Client: What is the target, and where does the binder sit on it?

Consultant: It is a YokE-like PH domain-containing protein from Entomoplasmataceae, possibly a single domain of it. The site is the edge of a beta sheet and the helix beside it. Nothing here comes from an assay: structures and outcomes alike are computed.

Client: The target sequence is: MSLVNTKEYKYLEKLLFENETIKASIVGEIESIAYLVAFTQSRLFLVKKQIDIFVEVQQFGLEEIFDIKINFVGDIFDVVLYVKDKPIIKIDYLEANISKDFSKKLFEAINLWINNI

The starting minibinder, 67 residues long, is: ERERVRRLLSDVLDIEIIETDDRLTFHLRARSDPPAFFADAAALIRAFAEGGRDGARRIGEELARRQ

In silico complex, binder last:
Amino acid sequence: MSLVNTKEYKYLEKLLFENETIKASIVGEIESIAYLVAFTQSRLFLVKKQIDIFVEVQQFGLEEIFDIKINFVGDIFDVVLYVKDKPIIKIDYLEANISKDFSKKLFEAINLWINNI
Amino acid sequence: ERERVRRLLSDVLDIEIIETDDRLTFHLRARSDPPAFFADAAALIRAFAEGGRDGARRIGEELARRQ
């Protein structure tokens, strides 16, 4: 299923600043709940995937993340994000094949940010 | 189970690599530039998607030497 056609993705597009674009997105699980994980040039979004019409969004600037732990097991990995003044965020069940495009685009976005500051 | 830990310890190095028979873990710590460790994380995930556990290990060790 294309993530671009989901209500979660379309809601995120409404939150973007002028000239801000979603560089990549992927689905993972946080505390056994499915989330759309997406990032832009400057922010990371966590959107809870749920059936009703409400959209719950968490967001934080990339600069607020001070530690990352990545665990590779078999064909999956999980990521633990340490965010200033917030509980840790563990994103589970990320499959390597599905996440290939996500990691490439994240790498490209960060390189552009570094080169423009 | 045997656990191998590799750390590169300096004021500029921020990567800890922990490996067992079935798991490979990277702990990336920001020193002064949060975007830089996001780039490292993305490189590790890309390396894993392209070359599995061995790909990720190779890139992780390279990144640790550059820090």
């Amino acid at each position: 299923m294309s993530l671009v056609n989901t209500k979660e993705y379309k809601y995120l597009e409404k939150l973007l600043f002028e000239n801000e674009t979603i560089k990549a997105s992927i689905v993972g699980e946080i505390e056994s709940i499915a989330y759309l994980v997406a990032f832009t040039q400057s922010r990371l979004f966590l959107v809870k995937k749920q059936i009703d019409i409400f959209v719950e969004v968490q967001q934080f600037g990339l600069e607020e993340i001070f530690d990352i732990k990545i665990n590779f097991v078999g064909d999956i990995f999980d990521v633990v994000l340490y965010v200033k003044d917030k509980p840790i965020i563990k994103i589970d069940y990320l499959e390597a094949n599905i996440s290939k495009d996500f990691s490439k685009k994240l790498f490209e976005a960060i390189n552009l940010w570094i080169n423009n500051i | 189970e045997r656990e191998r830990v590799r750390r590169l310890l300096s004021d500029v190095l921020d990567i800890e690599i922990i490996e067992t028979d079935d798991r490979l873990t990277f702990h990336l710590r920001a020193r002064s530039d949060p975007p830089a460790f996001f780039a490292d994380a993305a490189a590790l995930i890309r390396a894993f998607a392209e070359g599995g556990r061995d790909g990720a290990r190779r890139i992780g060790e390279e990144l640790a030497r550059r820090q």

How do they meet?

Consultant: The binder's second strand pairs with the target's sheet. Binder Leu24, Phe26, Leu28 and the loop residue Ala30 make backbone hydrogen bonds to target Phe72, Ile70, Ile68 and Phe66, respectively. The binder's second helix lays Phe37, Phe38, Ile45 and Phe48 against a largely hydrophobic surface. Each mutant is compared with the baseline, meaning the best design so far.

Client: Will the target be bound less tightly after P35R?

Consultant: No, about equally tightly in the prediction, so the baseline stays. Binder Pro35, early in the second helix, only grazes target Ile114. Arginine rests against target Trp113 instead, with no evident benefit.

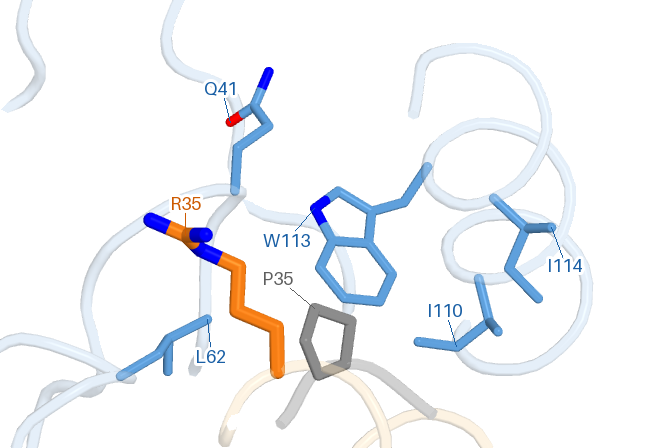
P35R is shown with the old side chain in gray, the new one in orange, and target residues including Trp113 and Ile114 in blue. Here and below, any dashes link polar atoms that lie close in one sampled model; some don't hold up in repeat predictions, and the text doesn't count them.

Client: Does the mutant with L24N, A39M and L44F bind more tightly or more loosely than the baseline?

Consultant: Far more loosely, by prediction, and it is dropped. Binder Leu24 pairs with target Phe72 through the backbone, while Ala39 and Leu44 in the second helix brush target Asn111 and Phe72. The mutant cannot be placed reliably. Asparagine is a poor strand former and may weaken the pairing, but any of the swaps could be responsible.

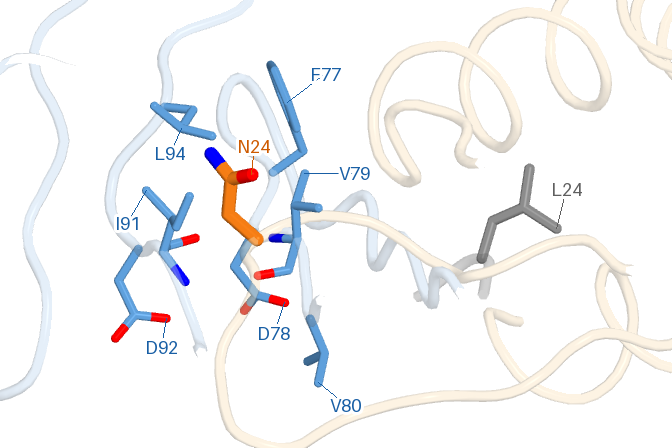
L24N is laid onto the earlier design's pose, with target Phe77, Val79 and Leu94 among the residues drawn.

Client: Does H27R leave affinity intact?

Consultant: No, predicted affinity drops, so histidine stays. On the binder's pairing strand, His27 hydrogen-bonds to target Asp67 and lies against target Lys69. With arginine, no dependable binding arrangement emerges. A long, positively charged side chain may be unwelcome beside that lysine.

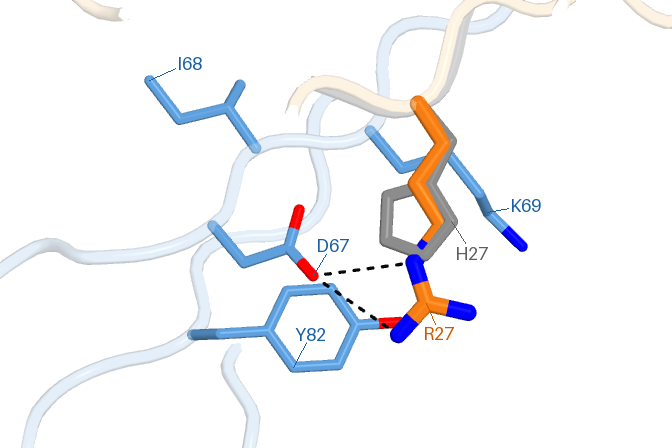
H27R is shown with target Asp67, Ile68, Lys69 and Tyr82.

Client: Does A56F give better affinity than the baseline has?

Consultant: No, much poorer predicted affinity, and the swap is discarded. Ala56, in the binder's third helix, sits against target Phe72. The mutant's position on the target is uncertain, but a plausible reading is that a ring cannot fit where a methyl group does.

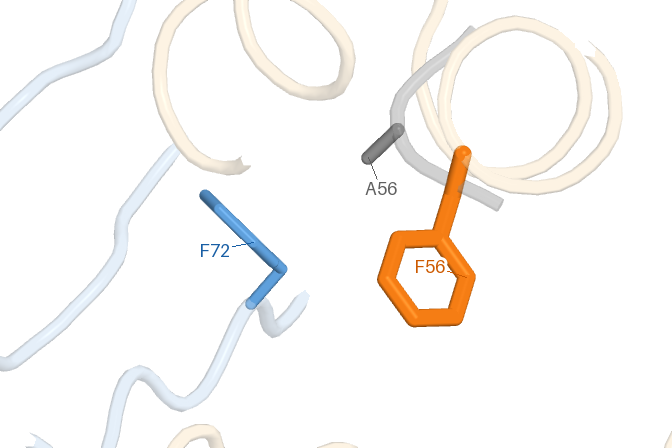
A56F is laid onto the earlier design's pose beside target Phe72.

Client: Will binding be weaker after A30E, A36V and F48Y?

Consultant: Yes, it is expected to be far weaker, so none is kept. Binder Ala30 meets target Phe66 through both packing and a backbone bond, binder Ala36 has no steady partner, and binder Phe48 nestles against target Phe72, Asp75 and Ala96. There is no trustworthy pose for the mutant. A new charge or hydroxyl near those target rings could be costly, though the effects cannot be separated.

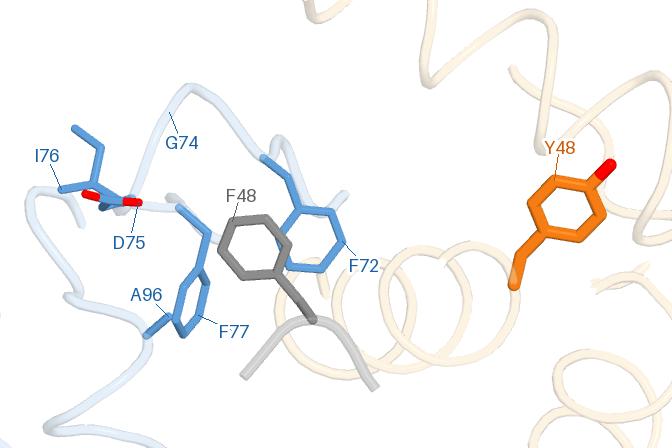
F48Y is laid onto the earlier design's pose near target Phe72, Asp75, Phe77 and Ala96.

Client: Is the A42N mutant a tighter or a looser binder?

Consultant: Looser, according to the model, and the baseline stands. Ala42, midway along the binder's second helix, lies against target Phe107. Asparagine's contacts are unresolved, but its larger, polar amide may suit that aromatic surface poorly, and it is less favorable in a helix.

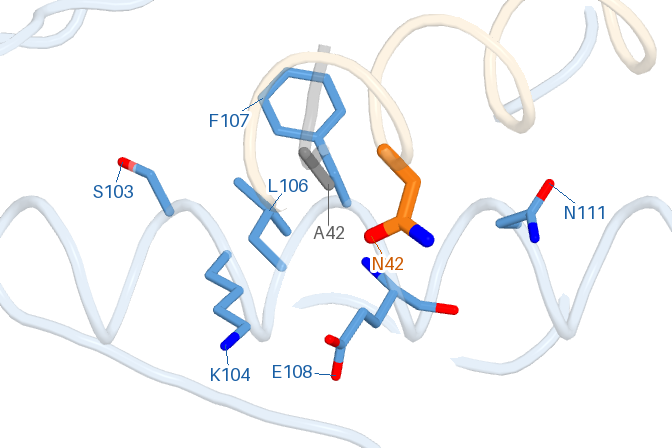
A42N is shown with target Ser103, Lys104, Phe107 and Asn111.

Client: Is affinity preserved with A56M?

Consultant: No, computed affinity falls sharply, so alanine remains. The contact between binder Ala56 and target Phe72 gives way to an uncertain complex. Flexible methionine fares badly just as rigid phenylalanine does, which suggests that size is the difficulty.

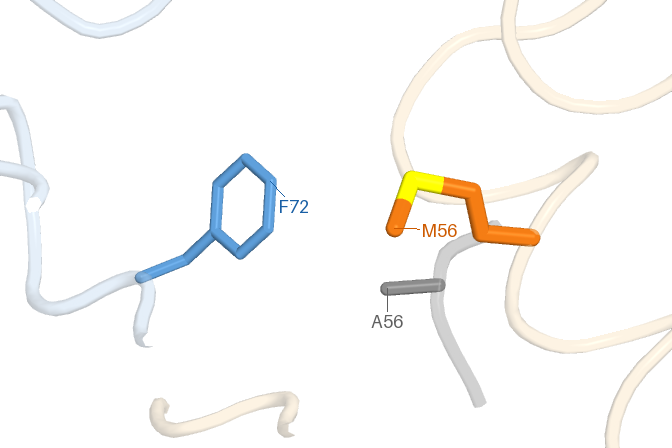
A56M is shown beside target Phe72.

Client: Does F37Y improve affinity?

Consultant: No, predicted affinity is poorer, and the swap is left behind. Binder Phe37 covers target Phe66 and Ile68 at the sheet edge, whereas the mutant has no convincing placement. Tyrosine adds only a hydroxyl, which may be hard to accommodate against these nonpolar side chains.

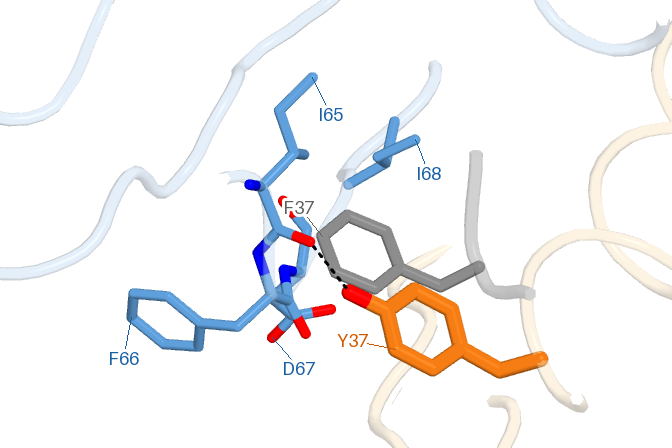
F37Y is shown with target Ile65, Phe66, Asp67 and Ile68.

Client: Will the target be held less tightly after P34R?

Consultant: No, more tightly in the prediction, and this becomes the baseline. Pro34, at the start of the binder's second helix, hardly reaches target Glu63. Arginine lies against that acidic residue and hydrogen-bonds to the backbone of target Ile65, so its reach and charge probably help. The binder also shifts on the target, changing some contacts elsewhere.

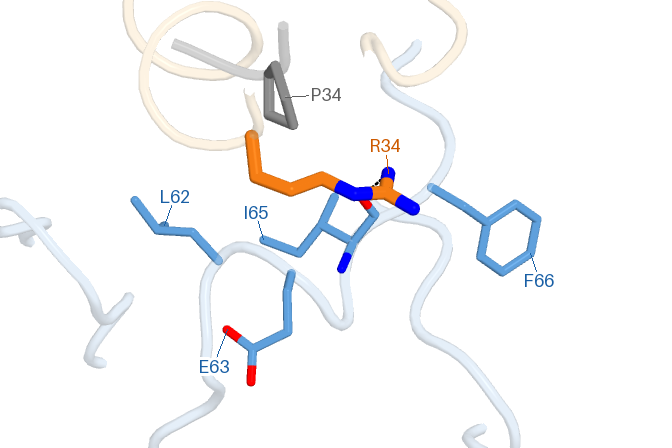
P34R is shown with target Leu62, Glu63, Ile65 and Phe66.

Client: Do P35R, A42S and E62A together tighten or loosen binding?

Consultant: They are predicted to loosen it greatly, so the baseline keeps only P34R. Binder position 35 trades target Trp113 for Ile114 and Asn115, hydrogen-bonding to the latter. In the shifted baseline, binder Ala42 contacts target Phe39 and Leu106, but serine merely skims target Phe107 and Glu108. Binder position 62, in the third helix, has no steady contact either way. Binder Arg34 also loses its packing against target Glu63. Lost packing may outweigh the new bond, but no single swap can be blamed.

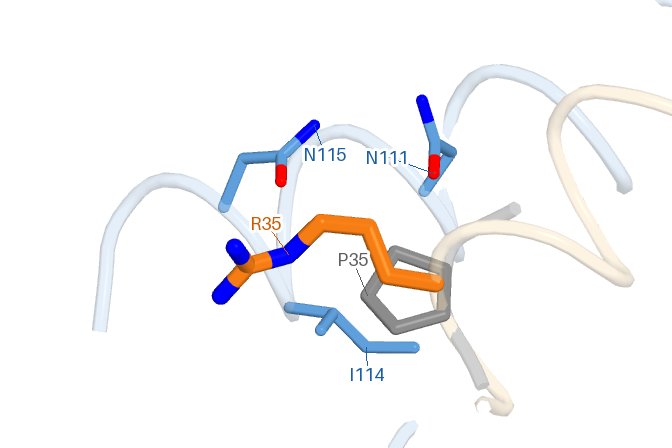
P35R is shown near target Asn111, Ile114 and Asn115, with the old binder laid onto the new pose.

Client: Does affinity survive I45A, F48L and A56K?

Consultant: No, modelled affinity drops steeply, and all are rejected. Binder Ile45 touches target Phe77, binder Phe48 fits among target Phe72, Asp75, Ile76, Phe77 and Ala96, and binder Ala56 adjoins that same Phe72. The mutant finds no reliable pose. Shrinking two hydrophobic side chains while adding a long, charged one probably disrupts this cluster.

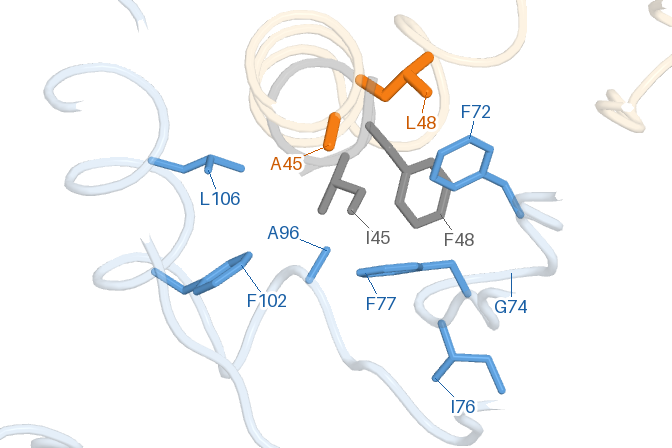
F48L and I45A are laid onto the earlier design's pose near target Phe72, Phe77, Ala96 and Leu106.

Client: Do D22E, P35R and F38L give better affinity than the baseline has?

Consultant: Yes, better predicted affinity, and all three carry forward. Binder Phe38 contacts target Phe39, Leu44, Leu62 and Ile68, whereas leucine meets Ile110 and Trp113 on the target helix. Binder Arg35 keeps proline's contact with target Trp113, bonds to its backbone, and reaches target Ile114 and Ile117. Binder loop position 22 still only grazes target Phe72 through Gly74.

Elsewhere, binder Ala43 gains target Phe107, while binder Arg34 loses its bond to target Ile65. A closer fit to the target helix may explain the gain, but the credit belongs to the combination.

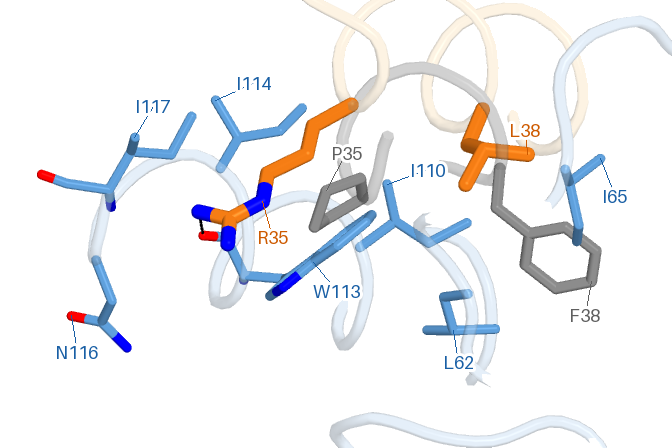
F38L and P35R are shown with target Ile110, Trp113, Ile114 and Ile117.

Client: Will binding be less tight after H27V, F37M and R46D?

Consultant: No, it is computed to be tighter, making this the new baseline. Binder Val27 retains histidine's contact with target Lys69, and its branched shape suits a strand. Binder Met37 covers target Phe66, Asp67 and Ile68, giving up phenylalanine's contact with target Ile65. In the binder's second helix, Arg46 lies against target Ser103 and Phe107, while aspartate forms a salt bridge with target Lys104.

Binder Arg34 regains its bond to target Ile65 and meets target Ile114. Binder Arg35 exchanges packing against target Trp113 and Ile114 for a bond to target Asn115, and binder Leu38 also leaves that tryptophan. The charge pairing is an attractive explanation, though no mutant isolates it.

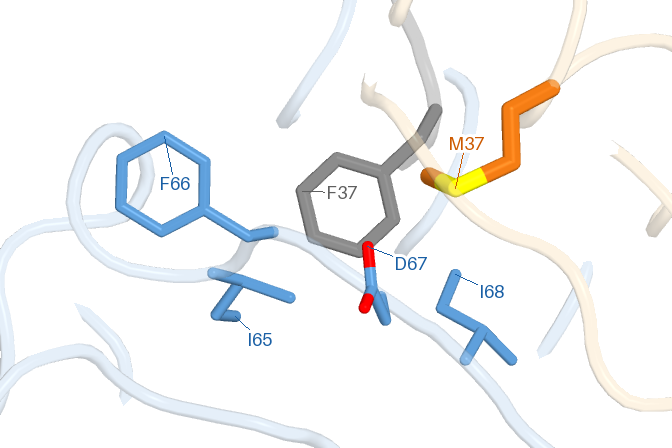
F37M is shown with target Ile65, Phe66, Asp67 and Ile68.

Client: Does the mutant with F26V, A42S and R53L bind more tightly or more loosely?

Consultant: Neither; it is expected to bind about as well, so the baseline holds. Binder Val26 keeps the backbone bond to target Ile70 but loses the ring's contact with target Phe72. Binder Leu53, in the third helix, reaches Phe72 where arginine has no steady contact, and binder Leu24 and Leu28 gain packing against target Phe72 and Ile70. These changes may offset one another. Binder Ser42, like alanine, only brushes target Lys104 and Phe107.

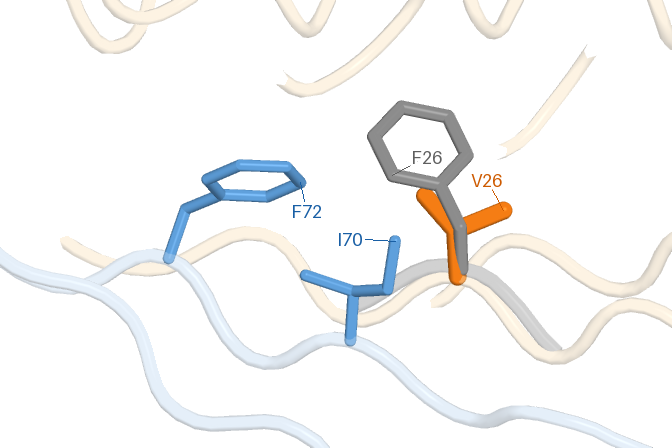
F26V is shown with target Ile70 and Phe72.

Client: Do R23S, F26V and R53L leave affinity intact?

Consultant: Yes, predicted affinity is essentially intact, and the baseline is unchanged. Binder Val26 again keeps its backbone bond and loses target Phe72, with the same apparent compensation from binder Leu53, Leu24 and Leu28. On the binder strand, Arg23 rests against target Val73, which serine scarcely reaches, and binder Met37 loses target Asp67. These losses seem tolerable in this combination.

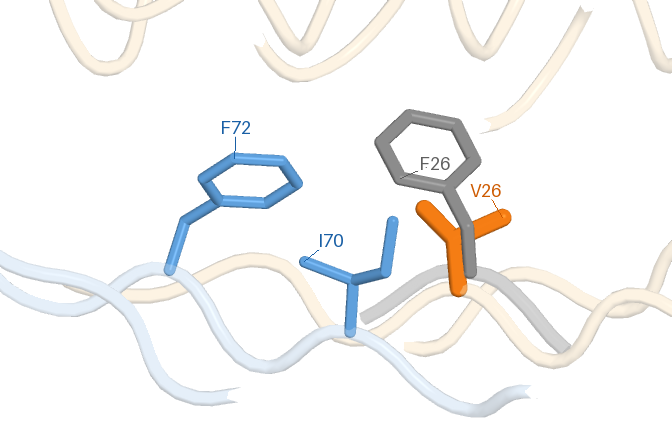
F26V is drawn beside target Ile70 and Phe72.

Client: Is affinity better with R23M, R34V and M37L?

Consultant: No, far poorer in the prediction, and the mutant is set aside. Binder Arg34 bonds to the backbones of target Glu63 and Ile65 and contacts target Phe66 and Ile114. Valine's side chain cannot make those bonds and simply touches Glu63. Binder Met23 loosens the contact with target Val73, while binder Leu37 keeps methionine's partners and adds target Ile65.

Binder Arg35 returns to target Trp113 and Ile114, losing its bond to target Asn115. Binder Ala30 moves its backbone bond from target Asp67 to Phe66 and loses its packing there. Removing Arg34 is a likely cause, given its benefit as a single swap, but the others may contribute.

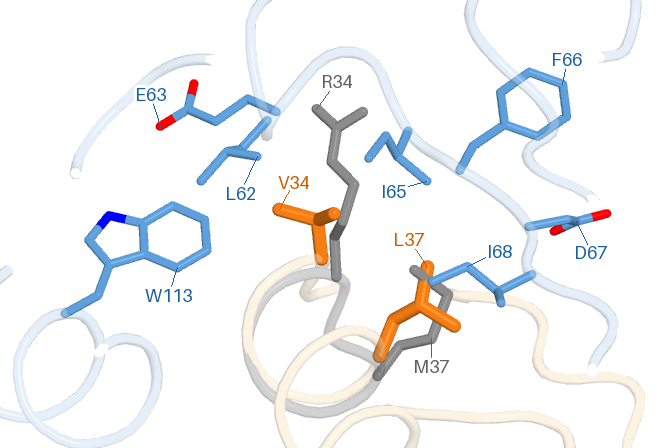
M37L and R34V are shown near target Glu63, Ile65, Phe66 and Ile68, with the old binder laid onto the new pose.

Client: Which design is best overall?

Consultant: The one carrying D22E, H27V, P34R, P35R, F37M, F38L and R46D. It is predicted to bind far better than the start, with a confidently modelled interface. Its sequence is: ERERVRRLLSDVLDIEIIETDERLTFVLRARSDRRAMLADAAALIDAFAEGGRDGARRIGEELARRQ

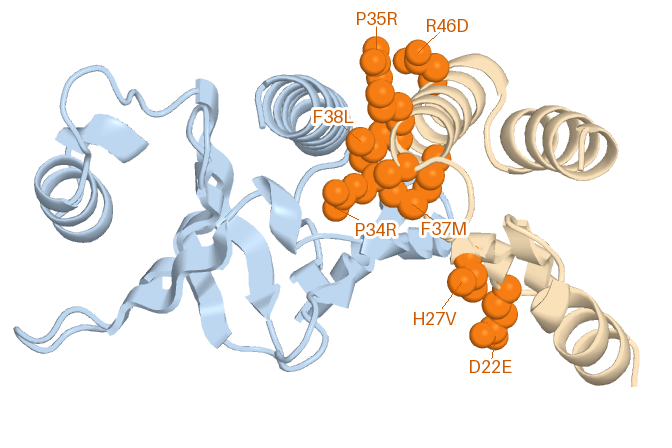
The whole final complex is shown with the target in pale blue, the binder in pale orange, and side chains that differ from the start as orange spheres.

Client: What does this target want from a binder?

Consultant: The predictions favor a strand paired to its sheet edge, with binder positions 24, 26 and 28 bonding to the backbones of target Phe72, Ile70 and Ile68. Valine suits binder position 27, and the ring at 26 appears dispensable when leucines cover the same surface.

Alongside, they favor a hydrophobic helix face: binder Met37 against target Phe66 and Ile68, Leu38 against target Phe107 and Ile110, Ile45 against target Ile70 and Phe77, and Phe48 against target Phe72 and Phe77. At its rim, binder Arg34, bonding to the target backbone, has the clearest individual support. Binder Arg35 near target Asn115 and Asp46 opposite target Lys104 are favored only as parts of combinations.

In the binder, the predictions argue against arginine at 27, tyrosine at 37 and asparagine at 42, and, less directly, against trimming Ile45 and Phe48. They strongly favor keeping position 56 small, with alanine against target Phe72.